# Shaping a minibinder for Hydrophobic surface binding protein A

The target is Hydrophobic surface binding protein A from the fungus Aureobasidium.

Target sequence: MRLLSTISTLLLSVSTVISASVDDVVNDITVLDQDVQDLTSMVRGYQGGLIAQGPLLLQLTKVHIATRKGGYDASTLPTTPLSESDALRLIEHVNTTLAVDNPIAVDVLKSKKALFDASGTDPFIKAGLQILLDDHLYFSNEVLERTPQDLIAEANQVVDVISNALQGGIAAFS

The starting design is a helical minibinder of 67 residues: MKRRRDDDDDFDVSDVEFDEDDSPATIYEKLKKALDEFEERFPPPNDSALRALRELLEAFKELIEKQ

Predicted starting complex, target first:
């Protein structure tokens, strides 16, 4: 009886995945914040009418894409926690940009409610805000999964400012 | 870190331009094309929001076409 000893060659396929950097995610937040501010500016100029809502839906689409891009980049970061300084960079950047500008965008939308009432499109505004809330929660969850445990409470405070603003808008257009 | 030749920061919906004469159908098709291109490059893991956005845009197009 012959014992055959076989050495299997293990092929290690190393995927050359290009991870985003923390600088990339910081930039994604900046781009997203500009898109939110542009939405605010467009809503401020909105004077009513159904067709004039088309540009607002375009801008909502840009905000959606920018938020998903940021979440995708964050998802490529290692799941070992970020350093304290990198996590604080992201938290503070959100706190000074998106956490300021999302509530403003929602407040300006609420200020135009009578125009959306007149076009019968409150359900469209509500659906748009729900999409933005879902996007925000996706991006936030990817960052939170990479946030050091001692910074989770601080990160959630900033996330909640944005979630609460979007939820307030959803309620107003319900 | 140096990125590959196809850099992710090239993706931008700002290339989607609306002419003042664009019909609602043209606006919808431009947005749909931008979303299709984005989704191909950044496939979502579980993206009910993207489906909802496509449905919202189509419902808006249908509403305008009934004007």
């Amino acid at each position: 009886m012959r014992l055959l000893s076989t050495i299997s060659t293990l092929l290690l396929s190393v995927s050359t995945v290009i991870s985003a950097s923390v600088d990339d995610v910081v930039n994604d937040i900046t781009v997203l914040d500009q898109d939110v501010q542009d939405l605010t500016s467009m809503v401020r100029g909105y004077q009513g009418g159904l067709i004039a809502q088309g540009p607002l839906l375009l801008q909502l689409t840009k905000v959606h894409i920018a938020t998903r891009k940021g979440g995708y980049d964050a998802s490529t970061l290692p799941t070992t926690p970020l350093s304290e300084s990198d996590a604080l960079r992201l938290i503070e950047h959100v706190n000074t940009t998106l956490a300021v500008d999302n509530p403003i965008a929602v407040d300006v939308l609420k200020s135009k409610k009578a125009l959306f009432d007149a076009s019968g499109t409150d359900p469209f505004i509500k659906a748009g805000l729900q999409i933005l809330l879902d996007d925000h929660l996706y991006f936030s969850n990817e960052v939170l999964e990479r946030t050091p445990q001692d910074l989770i409470a601080e990160a959630n405070q900033v996330v909640d400012v944005i979630s609460n603003a979007l939820q307030g808008g959803i309620a107003a257009f319900s | 870190m140096k990125r590959r030749r196809d850099d992710d920061d090239d993706f931008d919906v700002s290339d989607v331009e609306f002419d003042e004469d664009d019909s609602p159908a043209t606006i919808y098709e431009k947005l749909k094309k931008a979303l299709d291109e984005f989704e191909e490059r950044f496939p979502p893991p579980n993206d009910s929001a993207l489906r909802a956005l496509r449905e919202l845009l189509e419902a808006f197009k249908e509403l305008i076409e009934k004007q």

The site lies on the target's helices. Leu50, Ile51, Leu57, Leu58, Ile65, Phe124 and Ile131 form a nonpolar surface, accompanied by charged residues including Lys62, Arg68, Lys69, Asp134 and Asp135.

Every structure and binding effect here is computed rather than measured. Each variant mutates the working design, meaning the best binder so far.

## 1. What do P45V, A49R and L63I do?

Result: The variant is predicted to bind worse, so the starting design stays. Originally, binder Pro45 meets target Tyr138, Leu63 meets target Leu50 and Phe124, and Ala49 grazes target His64, Ile131, Asp134 and Asp135. Arginine may be too bulky there despite the nearby acids, but the variant cannot be placed reliably on the target, leaving the cause unresolved.

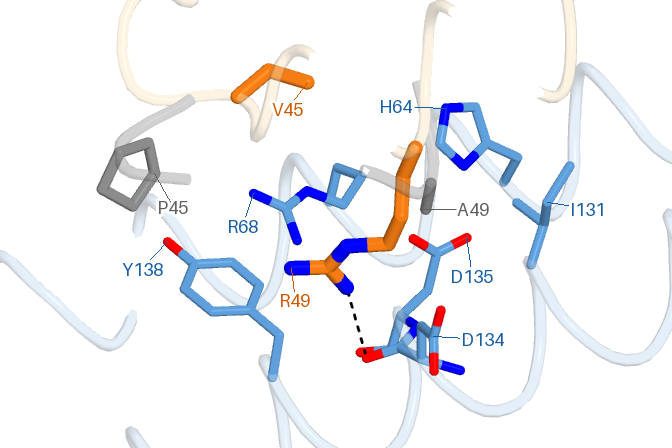
Binder mutations A49R and P45V, with old side chains in gray and new in orange, near target residues in blue, including Asp134, Asp135 and Tyr138. Each close-up shows one of several predicted models, with close polar atoms joined by dashes; the text counts only contacts that most of the models share.

## 2. How do D9F, A49S and F60W fare?

Result: The modelled interface improves, and all three carry forward. Binder Ser49 forms a hydrogen bond to target Asp135. Trp60 retains most of phenylalanine's contacts, reaches target Ile51 and donates a hydrogen bond to the backbone of target Leu50, which a phenyl ring cannot do. Binder position 9 makes no lasting contact either way. The new hydrogen bonds plausibly help, though neither is tested alone.

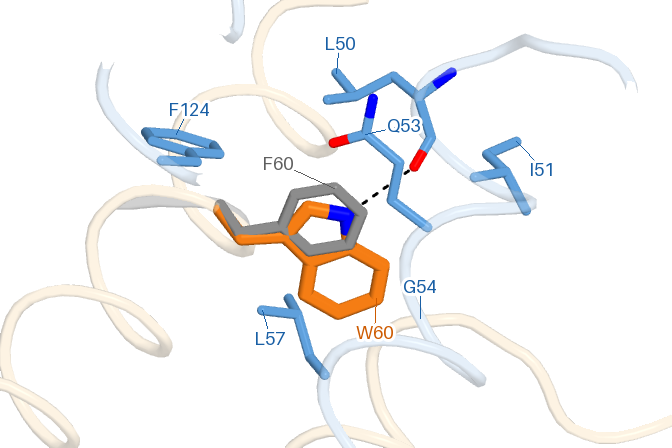
Binder mutation F60W among target Leu50, Ile51, Gly54, Leu57 and Phe124.

## 3. What follows from F38Y, F42L, S49D and A59S?

Result: The variant ranks about the same and is set aside. Binder Tyr38 hydrogen-bonds to target His64 but leaves Arg68 and Lys69, while Leu42 loses touch with target Lys69 and Tyr72. Ser59 still meets target Phe124. Asp49 touches target Ile131 but gives up serine's hydrogen bond and brings negative charge beside target Asp134 and Asp135. Gains and losses may offset each other.

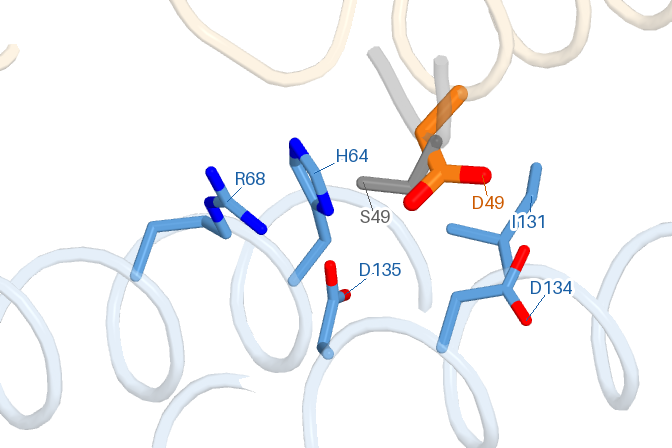
Binder mutation S49D beside target Ile131, Asp134 and Asp135.

## 4. What does V13W do?

Result: Predicted binding is essentially unchanged, so valine stays. Both side chains rest against target Lys62 and Ile65, so the larger ring finds no new partner. Elsewhere, binder Pro24 loses contact with target Ile51.

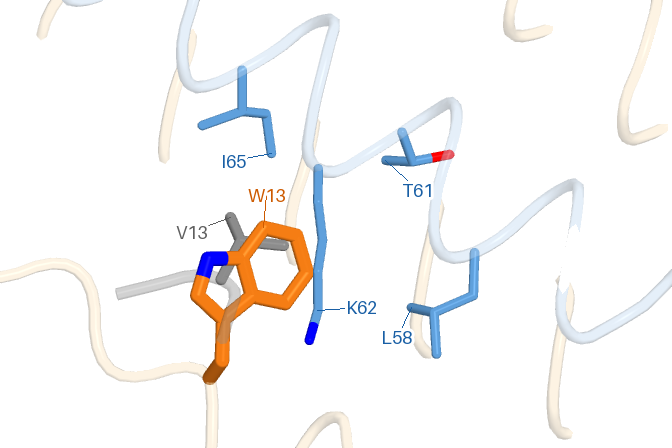
Binder mutation V13W near target Lys62 and Ile65, with the old binder overlaid on the new pose.

## 5. How do F11I, V13I, F18L and P45Q fare?

Result: By the model, this variant is more likely to bind, and it becomes the working design. Binder Ile13, one carbon larger than valine, adds target Thr61 to its contacts with Lys62 and Ile65. Leu18 covers target Pro55 and Leu58 as phenylalanine did. Binder positions 11 and 45 release target Ile65 and Tyr138, respectively, suggesting those contacts are dispensable. No single mutation can take the credit.

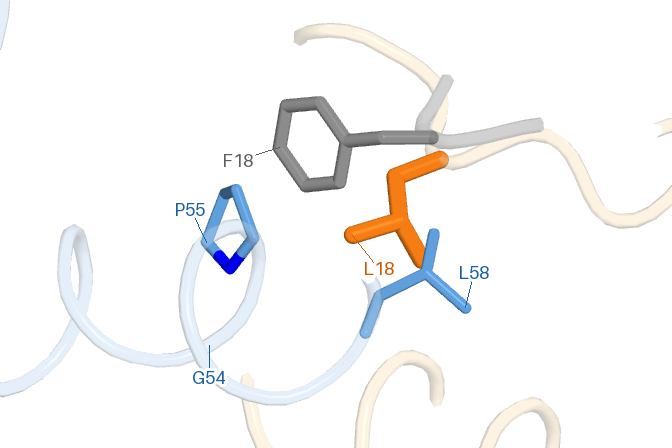
Binder mutation F18L beside target Gly54, Pro55 and Leu58.

## 6. What happens with D10G and A59E?

Result: The ranking holds level, and neither is kept. Binder Asp10 only brushes target Lys69, so glycine sacrifices little. Glu59 loses alanine's contact with target Phe124, as does binder Leu63, while binder Arg4 gains target Tyr72. A carboxylate is a poor match for a nonpolar ring, yet the pair shows no net cost.

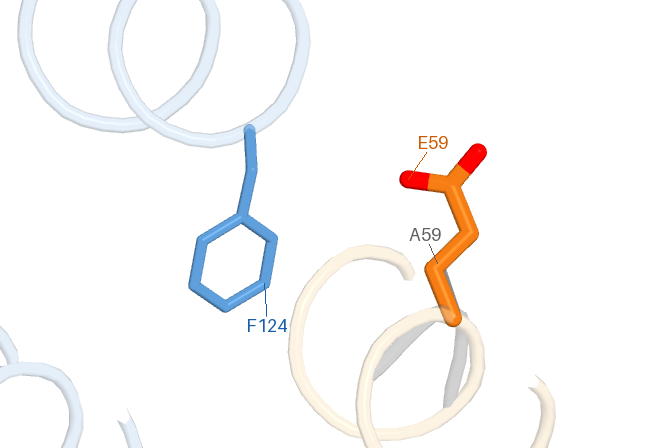
Binder mutation A59E near target Phe124.

## 7. What does V16I change?

Result: The variant is predicted to bind about as well, and valine remains. Either branched side chain reaches from the binder's loop to target Leu58. The extra carbon adds no partner, and binder Ile13 slips away from target Ile65.

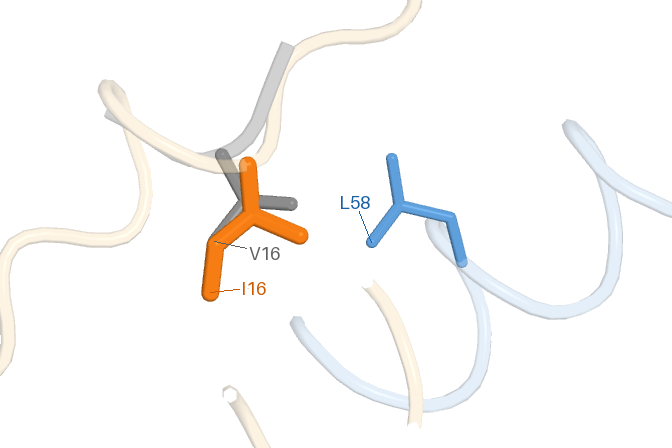
Binder mutation V16I beside target Leu58.

## 8. What follows from P43Q and L63A?

Result: The variant ranks better, and both mutations join the working design. Binder position 43 has no persistent target contact before or after. Ala63 still meets target Leu50 and Phe124, so a methyl group appears sufficient there. Binder Gln67 gains target Leu50, while Phe42 loses target Tyr72. The smaller side chain may let the helix end settle closer, but replacing the loop proline could also matter.

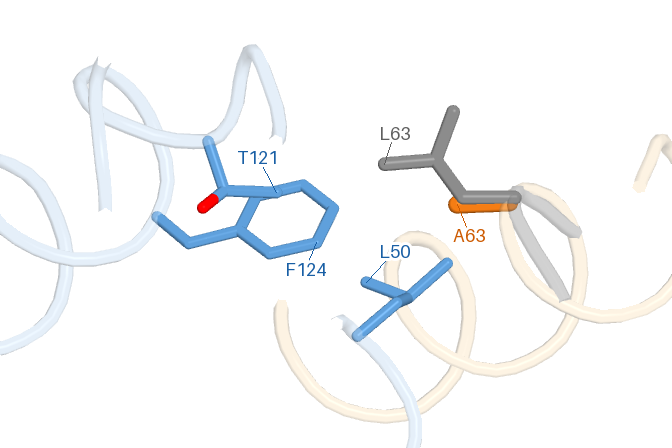
Binder mutation L63A near target Leu50, Thr121 and Phe124.

## 9. What does L31V do?

Result: The variant is predicted to bind better, and Val31 is adopted. In the binder's second helix, leucine touches target Leu57 and Leu58, whereas valine touches only Leu58. Binder Phe42 also regains target Tyr72. This mutation stands alone, so the gain belongs to it. One inference is that a shorter side chain lets the whole helix seat more comfortably.

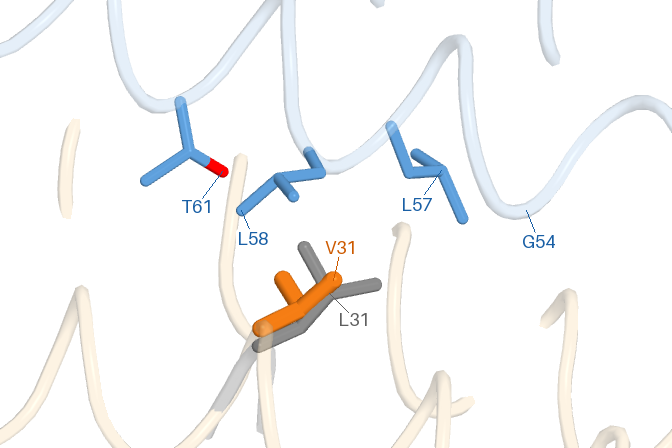
Binder mutation L31V facing target Gly54, Leu57, Leu58 and Thr61.

## 10. How do R3E, V16M, V31S and I64F fare?

Result: The modelled interface is about as good as before, and the working design stands. Binder Met16 trades target Leu58 and a backbone hydrogen bond to Lys62 for packing against Thr61 and Lys62. Small, polar Ser31 only skims target Leu58 and Thr61. Phe64 retains target Leu50 and Ile51, and binder position 3 stays uninvolved. New contacts elsewhere, such as binder Ile27 with target Pro55, may balance the losses.

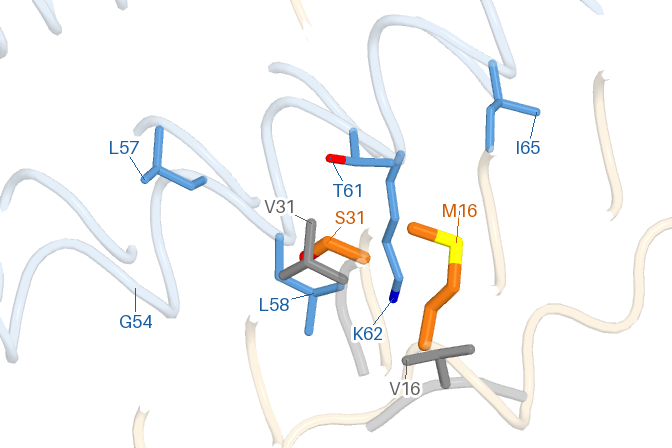
Binder mutations V16M and V31S near target Leu58, Thr61 and Lys62.

## 11. What happens with I13L, P24L, L35F and L57F?

Result: The modelled interface deteriorates sharply, and all four are discarded. Binder Leu13 shifts from target Ile65 to Thr61 and Lys62. Phe35 scarcely reaches target Thr61, where leucine sat snugly. Leu24 keeps target Ile51, and binder Phe57 now lies against target Leu57 and Leu58. In the binder's loop, Val16 loses its hydrogen bond to target Lys62, and Leu18 leaves target Leu58. The added rings may push the binder out of position, but the blame cannot be divided.

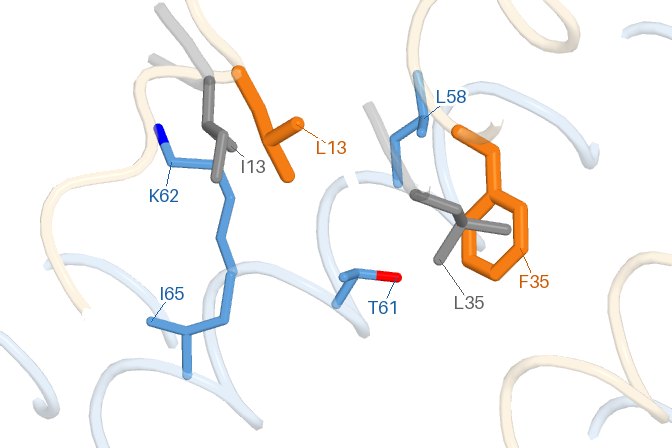
Binder mutations I13L and L35F near target Leu58, Thr61, Lys62 and Ile65, with the old binder overlaid on the new pose.

## 12. What does V16I do in the current working design?

Result: Again the ranking hardly moves, and valine stays. Binder Ile16 keeps target Leu58 but lacks the backbone hydrogen bond to target Lys62, suggesting that this bond alone contributes little.

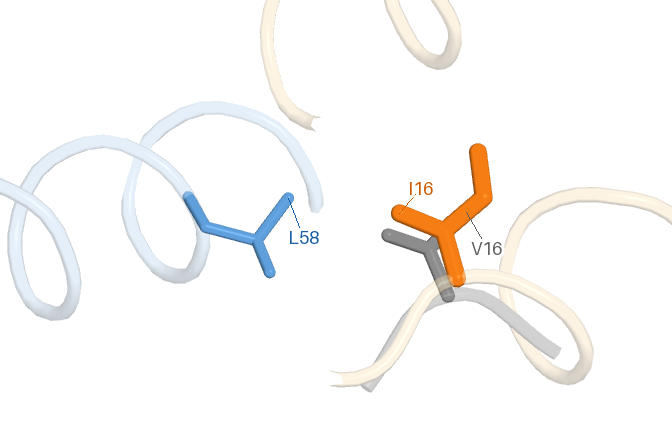
Binder mutation V16I next to target Leu58.

## 13. How does V16I fare alongside F42A and A59V?

Result: By the model, binding is about equally likely, and none is kept. Binder Ile16 only grazes target Leu58 and Lys62, Ala42 cannot reach target Arg68 and Tyr72, and binder positions 59, 60 and 63 all leave target Phe124. Contacts appear elsewhere, including binder Phe9 with target Arg68, but they do not clearly explain why so much loss is tolerated.

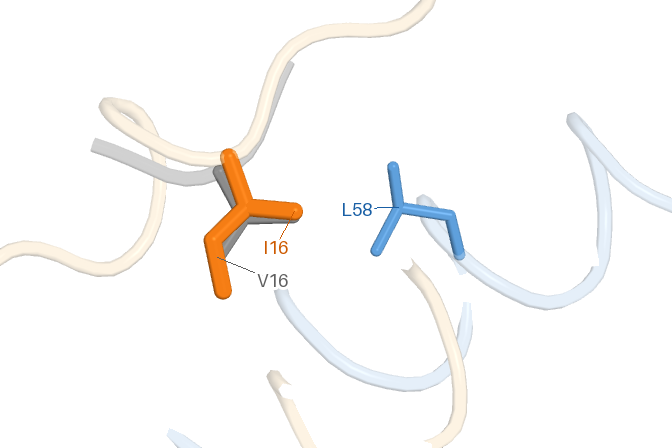
Binder mutation V16I with target Leu58.

## 14. What does D8T change?

Result: Predicted binding stays level, so aspartate remains. Neither side chain engages the target from this spot in the binder's first helix, which probably explains why removing the charge matters little.

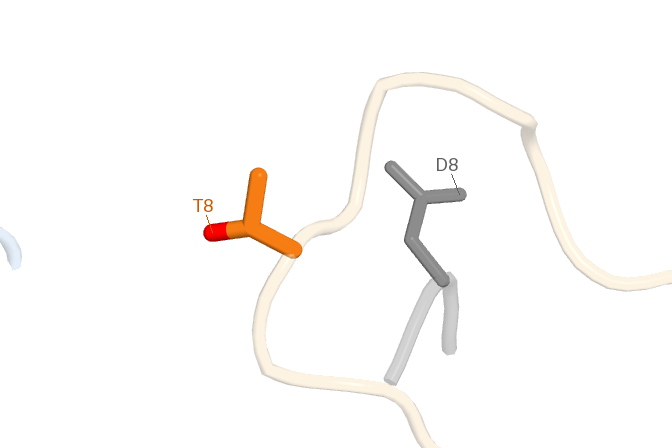
Binder mutation D8T, with the old binder overlaid on the new pose and no target residue near enough to draw.

## 15. What follows from E17V and I64V?

Result: The variant ranks alongside the working design and is not adopted. Binder position 17 has no stable target contact in either form. Val64 meets target Leu50 and Ile51 just as isoleucine and phenylalanine do, suggesting that this patch accepts nonpolar side chains of several sizes.

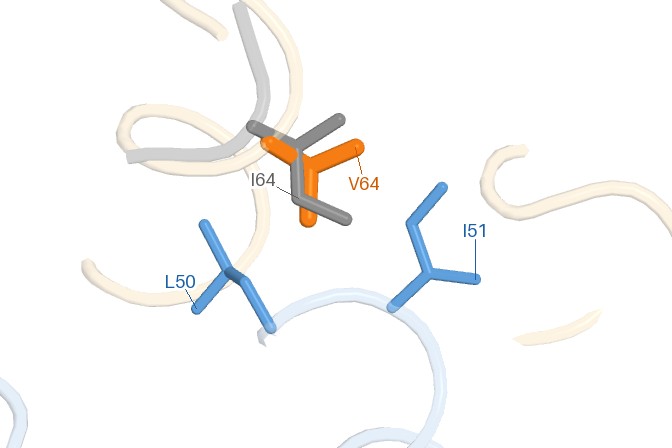
Binder mutation I64V beside target Leu50 and Ile51.

## The final design

The best design overall is variant 9: MKRRRDDDFDIDISDVELDEDDSPATIYEKVKKALDEFEERFQPQNDSSLRALRELLEAWKEAIEKQ

It carries D9F, F11I, V13I, F18L, L31V, P43Q, P45Q, A49S, F60W and L63A. It ranks far better than the start, and its interface is predicted with confidence.

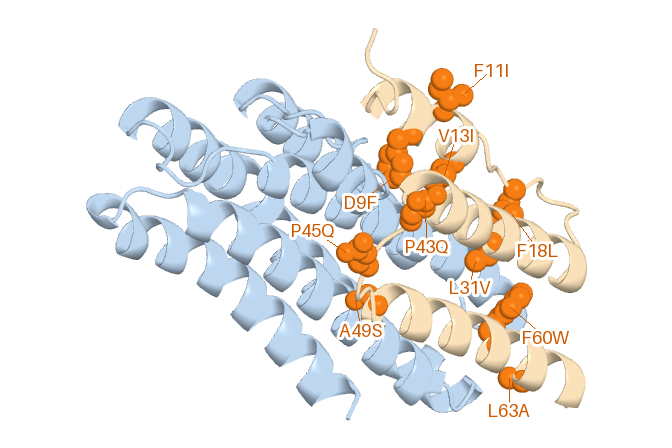
The final complex, with the target pale blue, the binder pale orange and side chains that differ from the start as orange spheres.

## What this target wants from a binder

The predictions favor a broad nonpolar face with carefully sized side chains. On the binder's third helix, Leu53, Leu56 and Trp60 cover the target from Ile131 across Leu57 and Phe124 to Leu50. Aliphatic residues at binder positions 13, 16, 18, 31 and 35 cover target Leu58, Thr61 and Ile65. Binder Phe38 lies against target His64, Ile65 and Arg68, and Asp47 forms a salt bridge with that arginine.

Hydrogen-bond donors appear to suit two binder positions: tryptophan at 60 for the target's Leu50 backbone, and serine at 49 for target Asp135. Small side chains are favored at binder positions 31 and 63, although only valine at 31 shows its benefit in isolation. Binder positions 8, 16, 42, 59 and 64 tolerate the substitutions tried, mostly in combination.

The predictions caution against crowding this face. The variant with phenylalanines at binder positions 35 and 57 ranks far worse, and the one with arginine at 49 ranks worse, though each carries other mutations that may share responsibility.